The target was V-type ATP synthase subunit F from Desulfurococcus.

Target sequence: MRKGRVLVIGDEYLALIGAAGGAHSIVYHNCGETTGKLREVASDYAVLITYKDILSECREILSLIDEEKTLIVELEKPREVSEARVREYYTEIARRYLGMEIPV

Starting nanobody sequence: QVQLVESGGGVVQPGRSLRLSCAASGFTFNFGEMGWYRQAPGKQRELVASILHFNGATNYADSVKGRFTISRDNSKNTMYLQMNSLKPEDTAVYYCATSDLIGPLSESDYHWGQGTQVTVSS

Predicted starting complex, target first:
Amino acid sequence: MRKGRVLVIGDEYLALIGAAGGAHSIVYHNCGETTGKLREVASDYAVLITYKDILSECREILSLIDEEKTLIVELEKPREVSEARVREYYTEIARRYLGMEIPV
Amino acid sequence: QVQLVESGGGVVQPGRSLRLSCAASGFTFNFGEMGWYRQAPGKQRELVASILHFNGATNYADSVKGRFTISRDNSKNTMYLQMNSLKPEDTAVYYCATSDLIGPLSESDYHWGQGTQVTVSS
């Protein structure tokens, strides 16, 4: 059982799913904006969920997170063009990492 | 730095309407969540209405559903609360609030305005 809050940094789909699951979320647009927001956040987090592509573009996120206290979950962003397959992907993410069932 | 200024409060009779405005400066309205809270004397601050920036989804307290409408005008960096059919129990200081975060938020997760008084009495 996780002890502490979850932070999600992702596109609008991942961020909304995280928020619905009780996490704090940030919609990622660019590194400067996101790291600026992270510096002002008062909460401690036990888990960070984000995309590998985001961390590759913005390694500074890692410098703002205590990796000894925060488990970092790096996801692959889906490459599907179909909304139904994208929805299935996010349903699985919510079930696996947020402990929630999303209606299909 | 985000700065929020509320306006539009006042004293009105029951059944009347008011429109509150919240002007934001120092940043664009691309925050995660923004909304209106109110605090009546001796009570805790409570959510009235909120709106998500990226998709416009709204949420309302049960006590104001159907009477209050939250909206925004991104070209003016302004959020509004249209309050119709006002009741004495709507009397409170109304606060504009924004957060960089989306999700279940506490008071420390918000940037707050100074508040505007709304009084509904005969």
């Amino acid at each position: 059982m996780r002890k502490g809050r979850v932070l999600v940094i992702g596109d609008e789909y991942l961020a909304l799913i995280g928020a619905a699951g009780g996490a704090h979320s940030i919609v990622y647009h660019n590194c400067g904006e996101t790291t600026g927001k992270l510096r002002e956040v008062a909460s401690d987090y036990a888990v960070l969920i984000t995309y590998k592509d985001i961390l590759s573009e913005c390694r500074e996120i890692l410098s703002l997170i205590d990796e000894e206290k925060t488990l970092i979950v790096e996801l692959e962003k889906p490459r599907e063009v179909s909304e139904a397959r994208v929805r299935e992907y996010y349903t699985e993410i919510a079930r696996r990492y947020l402990g929630m069932e999303i209606p299909v | 730095q985000v700065q929020l200024v509320e306006s539009g409060g006042g004293v009105v009779q029951p059944g009347r309407s008011l429109r509150l405005s919240c002007a934001a400066s120092g940043f664009t309205f691309n925050f995660g969540e923004m909304g209106w809270y109110r605090q009546a004397p001796g009570k805790q601050r409570e959510l009235v209405a909120s709106i998500l920036h990226f998709n416009g989804a709204t949420n309302y307290a049960d006590s104001v559903k159907g009477r209050f409408t939250i909206s925004r005008d991104n070209s003016k960096n302004t959020m509004y609360l249209q309050m119709n059919s006002l009741k004495p129990e709507d009397t409170a200081v109304y606060y504009c609030a924004t957060s960089d975060l989306i999700g279940p938020l506490s008071e420390s997760d918000y940037h707050w305005g100074q508040g505007t008084q709304v009084t509904v009495s005969s």

All structures and outcomes described here were computed predictions, and none was measured.

The first mutant carried L52F in CDR2 (residues are numbered sequentially along each chain). Versus the baseline, initially the starting nanobody, it was predicted to bind more weakly. Leu52 had only grazed target Leu16, and with phenylalanine there the nanobody could not be placed reliably. So light a contact did not explain the loss, though the ring may have been too bulky.

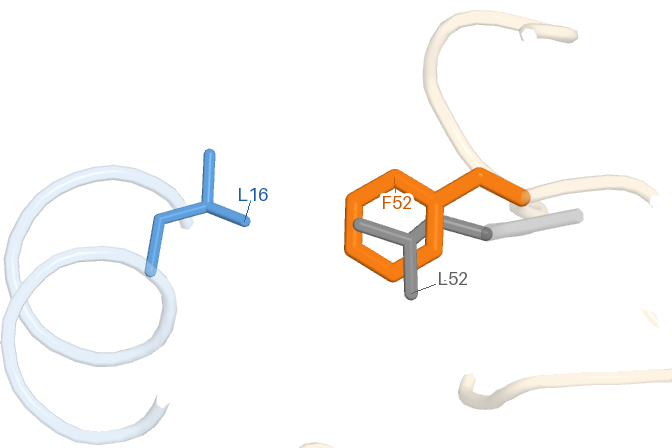
L52F beside target Leu16, with the old side chain in gray, the new one in orange and the target in blue. Here and below, any dashes link polar atoms that lie close in one sampled model; the text counts only contacts that most of the models share.

For F54K against the baseline, the predicted binding advantage went to the baseline. Phe54 in CDR2 had rested against Glu12 and Leu16 on a target helix, whereas the mutant had no dependable binding mode. Lysine might have paired with the glutamate, but nonpolar contact with the leucine apparently mattered more.

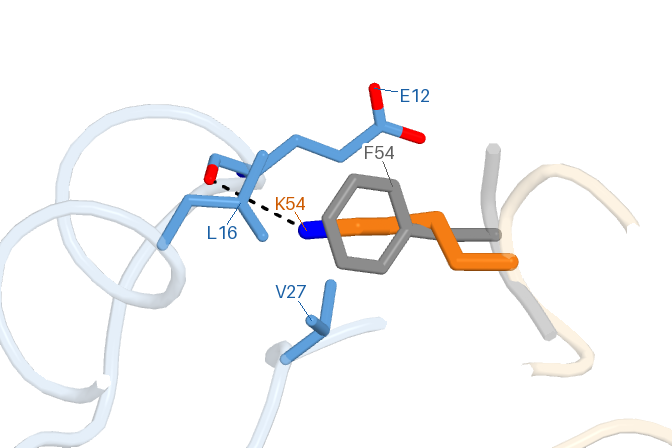
F54K with target Glu12, Leu16 and Val27.

Relative to the baseline, F31D strengthened the predicted association with the target. Phe31 in CDR1 had made no lasting contact. Aspartate lay against target Val27 and His29, hydrogen-bonded to that histidine and formed a salt bridge with target Lys37. These gains presumably outweighed repulsion from the target's nearby Glu33, and the mutant became the baseline.

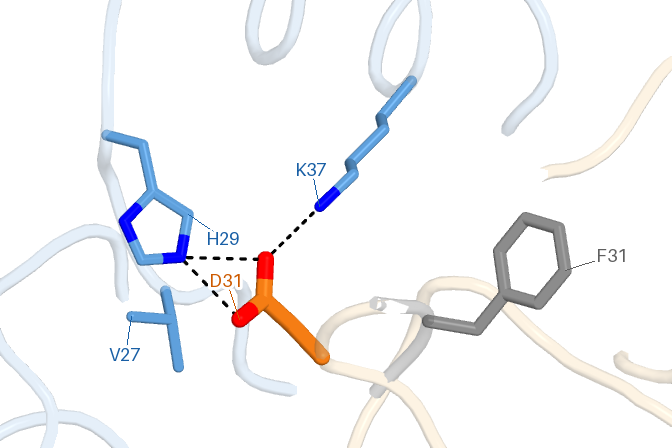
F31D with target Val27, His29 and Lys37.

In the N30Q/P104W mutant, modelled binding was far weaker than in the baseline. Asn30 in CDR1 had only brushed target Glu33 and Lys37, while Pro104 in CDR3 had sat against target Gly22, its backbone hydrogen-bonded to target Arg5 and His24. No convincing complex remained. The more closely engaged proline was the likelier source of the loss, but this mutant did not separate the substitutions.

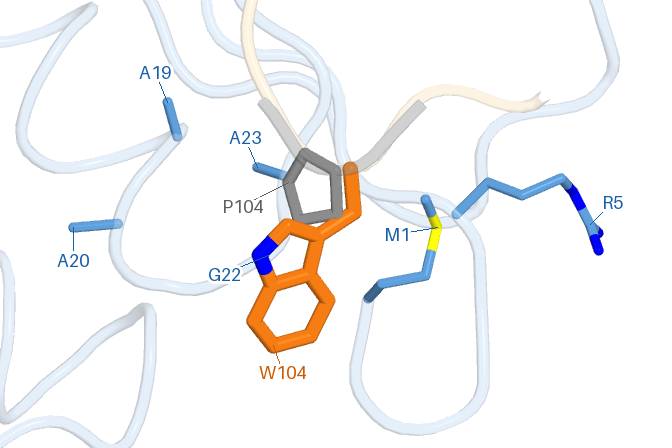
P104W with nearby target residues, including Arg5, Ala19 and Gly22.

The D100A mutant was expected to bind about as well as the baseline. Alanine kept this CDR3 position's contact with target Lys37 and removed a negative charge near target Glu40. Elsewhere, binder Asp109 gained a hydrogen bond to target Ser43, while binder Phe54 lost touch with target Val27 and the Pro104 backbone lost its bond to target Arg5. Gains and losses may have cancelled, and Asp100 stayed.

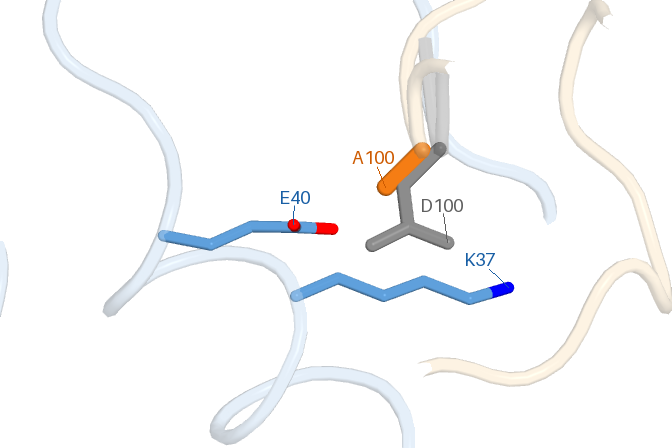
D100A with target Lys37 and Glu40.

Next came L101Q/D109N, which was predicted to bind far more weakly than the baseline. In CDR3, Leu101 had nestled among target His24, Ile26 and Val41, whereas Asp109 had scarcely reached target His24 and Ser43. The mutant could not be positioned with confidence. A polar amide would probably suit the leucine's largely hydrophobic site poorly, although D109N could also have contributed.

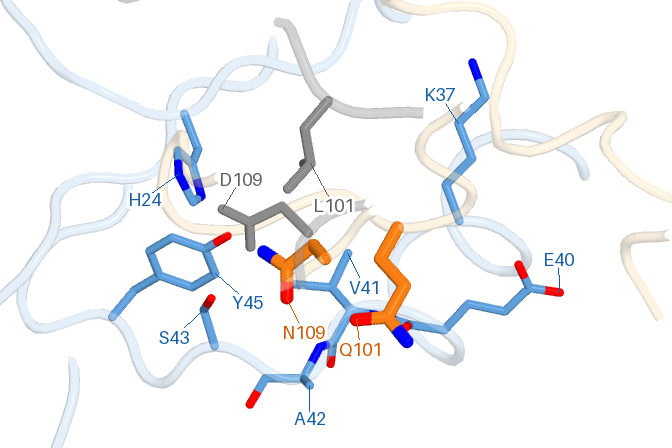
L101Q/D109N laid onto the earlier design's pose, with target residues including His24, Val41 and Ser43.

Between N30Y/P104H and the baseline, computed binding favored the baseline by a wide margin. No reliable complex emerged to preserve either binder Asn30's light contacts or binder Pro104's fit against target Gly22. Proline restricts backbone rotation, so replacing it may have loosened CDR3, but its effect was again entangled with a substitution at position 30.

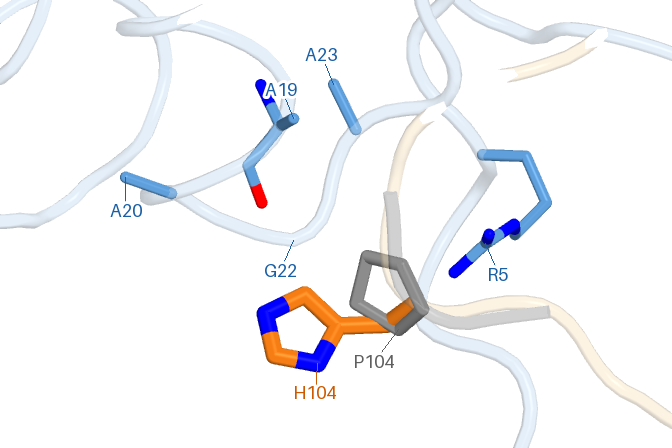
P104H with target Arg5, Ala19, Ala20, Gly22 and Ala23.

Compared with the baseline, D31T/L101F greatly weakened the modelled association. The nanobody no longer had a well-defined position on the target. Threonine lacked the charge behind Asp31's salt bridge to target Lys37, and phenylalanine may have crowded the space Leu101 had filled beside target Ile26 and Val41. Either or both could have been responsible.

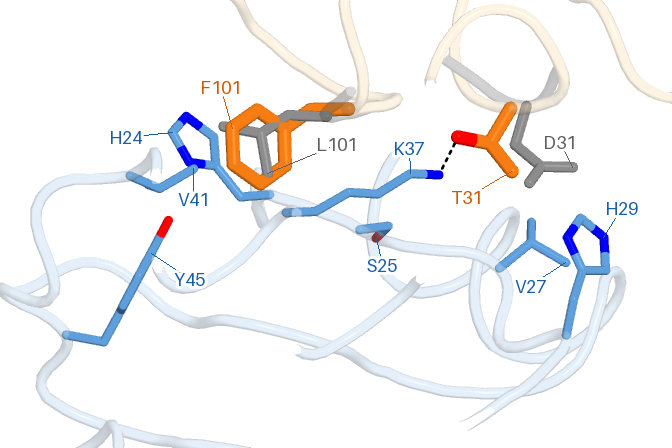
D31T/L101F with target residues including His24, His29, Lys37 and Val41.

In the L101I mutant, the predicted hold on the target was weaker than in the baseline. Isoleucine met the same target residues as leucine: His24, Ile26 and Val41. Binder Ile102 gained contact with target Leu16, while binder Phe54 lost contact with target Val27. These shifts offered no clear explanation, but branching closer to the backbone may have made isoleucine a poorer fit despite its similar hydrophobicity.

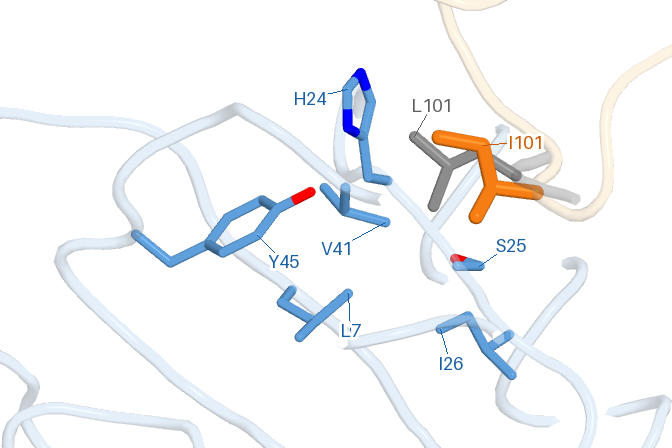
L101I among target residues including His24, Ile26 and Val41.

The F54I mutant was expected to bind the target more tightly than the baseline. Isoleucine kept the contacts with target Glu12 and Leu16 but gave up the one with Val27, and binder Asp109 gained a hydrogen bond to target Ser43. Together with F54K, this suggested that the helix suited a compact hydrophobic partner and had no need of an aromatic ring. F54I joined F31D in the baseline.

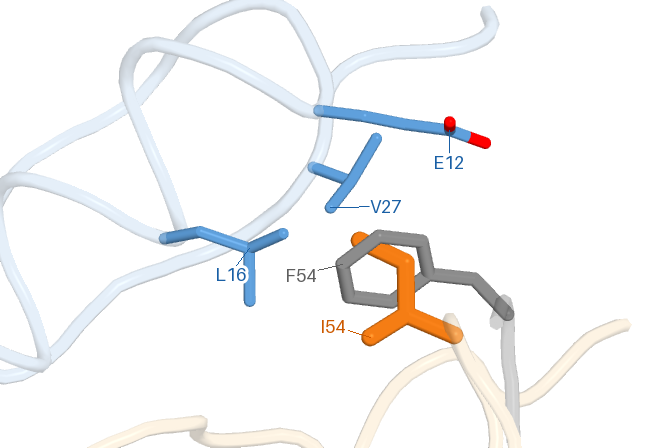
F54I with target Glu12, Leu16 and Val27.

As for I102S/L105S versus the baseline, the mutant was predicted to bind far more weakly. In CDR3, Ile102 had lain against target Ala19 and Ser25, with a backbone-to-backbone hydrogen bond to the latter, and Leu105 had leaned on target His24. The serines gave no trustworthy complex. Serine can make the same backbone bond, so lost nonpolar bulk at one or both positions was the probable cause.

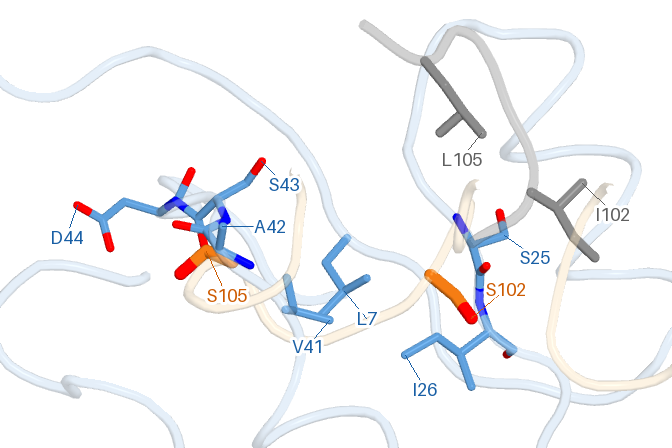
I102S/L105S laid onto the earlier design's pose, with target residues including Ser25, Ile26 and Val41.

With P104L set against the baseline, the advantage in computed binding lay heavily with the baseline. Proline's contact with target Gly22 and its backbone bonds to target Arg5 and His24 gave way to an uncertain placement of the nanobody. Here, replacing the proline alone was enough for a large loss. That fitted the tryptophan and histidine mutants and suggested a need for its small size, its rigidity or both.

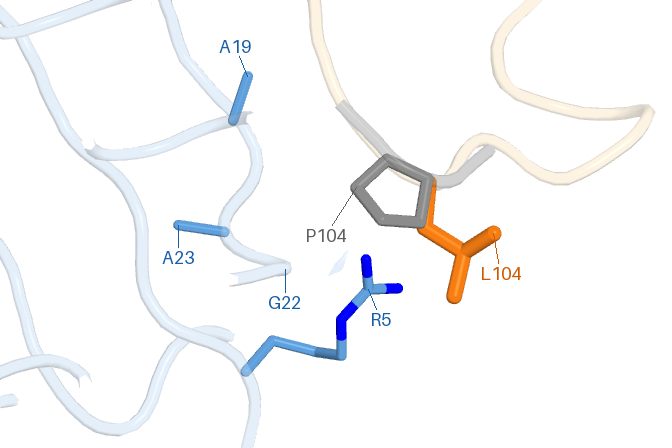
P104L with target Arg5, Ala19, Gly22 and Ala23.

Relative to the baseline, E33Q/L52I strengthened the predicted association. Binder residue 33 in CDR1 made no persistent contact in either form, and Ile52 skimmed target Leu16 as leucine had. Binder Asn55 now settled against Leu16, while binder Ile102 lost its packing against target Ser25 and Pro104 its backbone bond to target Arg5. The contacts did not readily explain the gain, and neither substitution could be credited alone. Both entered the baseline.

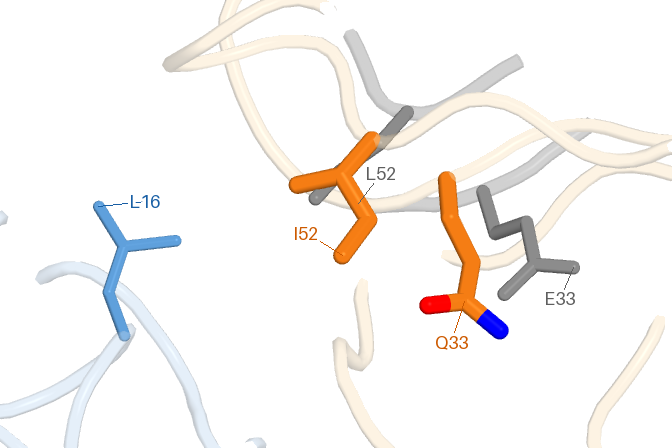
E33Q/L52I with target Leu16.

In the D31H mutant, modelled binding was weaker than in the baseline. Histidine still touched target His29 but lost aspartate's hydrogen bond to it, along with the contact with target Val27 and the salt bridge to target Lys37. Binder His111 also lost a hydrogen bond to target Glu40. As with the starting phenylalanine, a ring seemed a poor substitute for a short, negatively charged side chain.

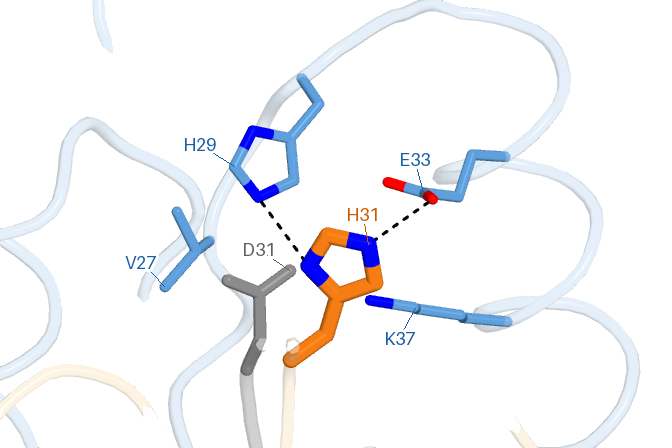
D31H with target Val27, His29, Glu33 and Lys37.

The D31Y/N55I mutant was expected to bind far less tightly than the baseline. Of Asp31's interactions, tyrosine kept only the packing against target His29. Ile55 in CDR2 touched target Leu16, as asparagine had, and also reached the target's Tyr90 and Ile102. Binder Ile52 and Ala57 met target Met100, and binder Thr58 formed a backbone hydrogen bond with target Glu101. These added contacts near the target's C-terminus suggested an altered binding arrangement that did not make up for the lost polar interactions.

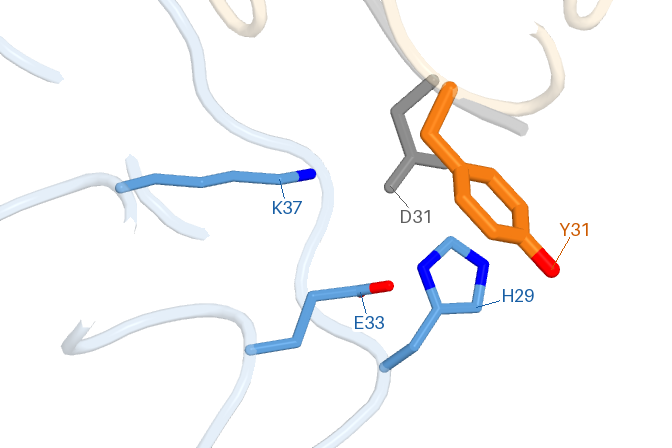
D31Y with target His29, Glu33 and Lys37, the old binder laid onto the new pose.

For Y110L versus the baseline, the prediction was that they bound about equally. Neither side chain at this CDR3 position engaged the target consistently, which probably explained the tolerance, although binder Leu105 lost its contact with target His24. Tyr110 was retained.

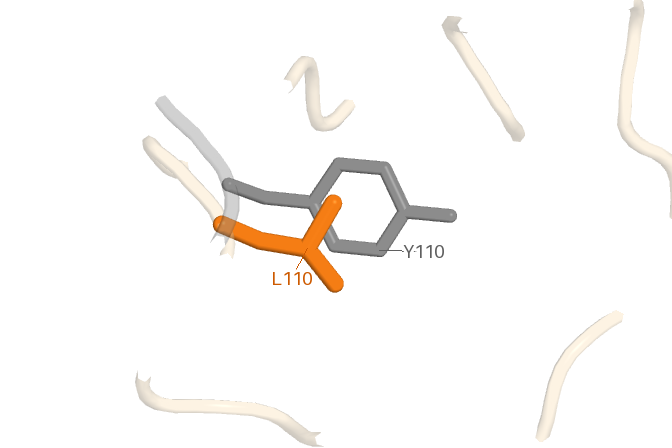
Y110L, with no target residue close enough to be drawn.

The best design of the series carried F31D/E33Q/L52I/F54I. It had a confidently modelled interface and was predicted to bind far better than the starting nanobody.

Final sequence: QVQLVESGGGVVQPGRSLRLSCAASGFTFNDGQMGWYRQAPGKQRELVASIIHINGATNYADSVKGRFTISRDNSKNTMYLQMNSLKPEDTAVYYCATSDLIGPLSESDYHWGQGTQVTVSS

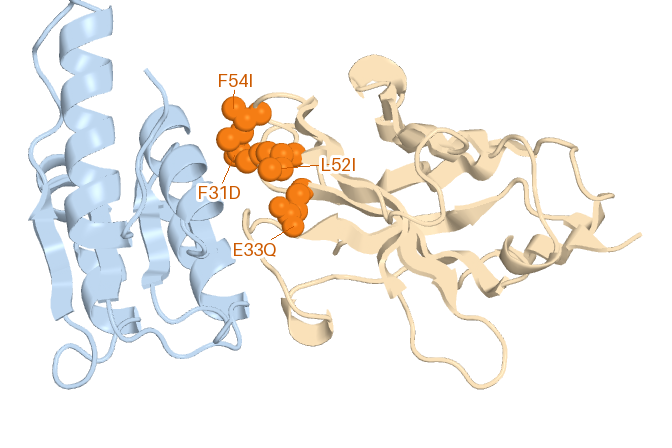
The whole final complex, with the target in pale blue, the binder in pale orange and the side chains that differ from the start as orange spheres.

Overall, the predictions favored a binder that laid a hydrophobic stretch of CDR3 along the target strand running from His24 to Val27. Binder Leu101 fitted among target His24, Ile26 and Val41, where even isoleucine did less well. Binder Ile102 covered target Ala19 and paired its backbone with target Ser25, and binder Leu105 rested on target His24, though these two positions were only changed together. Position 104 called for proline against the target loop at Gly22.

Outside CDR3, the predictions favored aspartate at binder position 31, facing target His29 and Lys37, and a compact hydrophobic residue at 54, joined by Asn55 against target Leu16. Gln33 and Ile52 were favored as a pair, while positions 100 and 110 tolerated alanine and leucine, respectively. The changes to avoid, by these predictions, were rings at 31 or 52, lysine at 54, larger residues in place of Pro104, and polar side chains in the hydrophobic stretch of CDR3.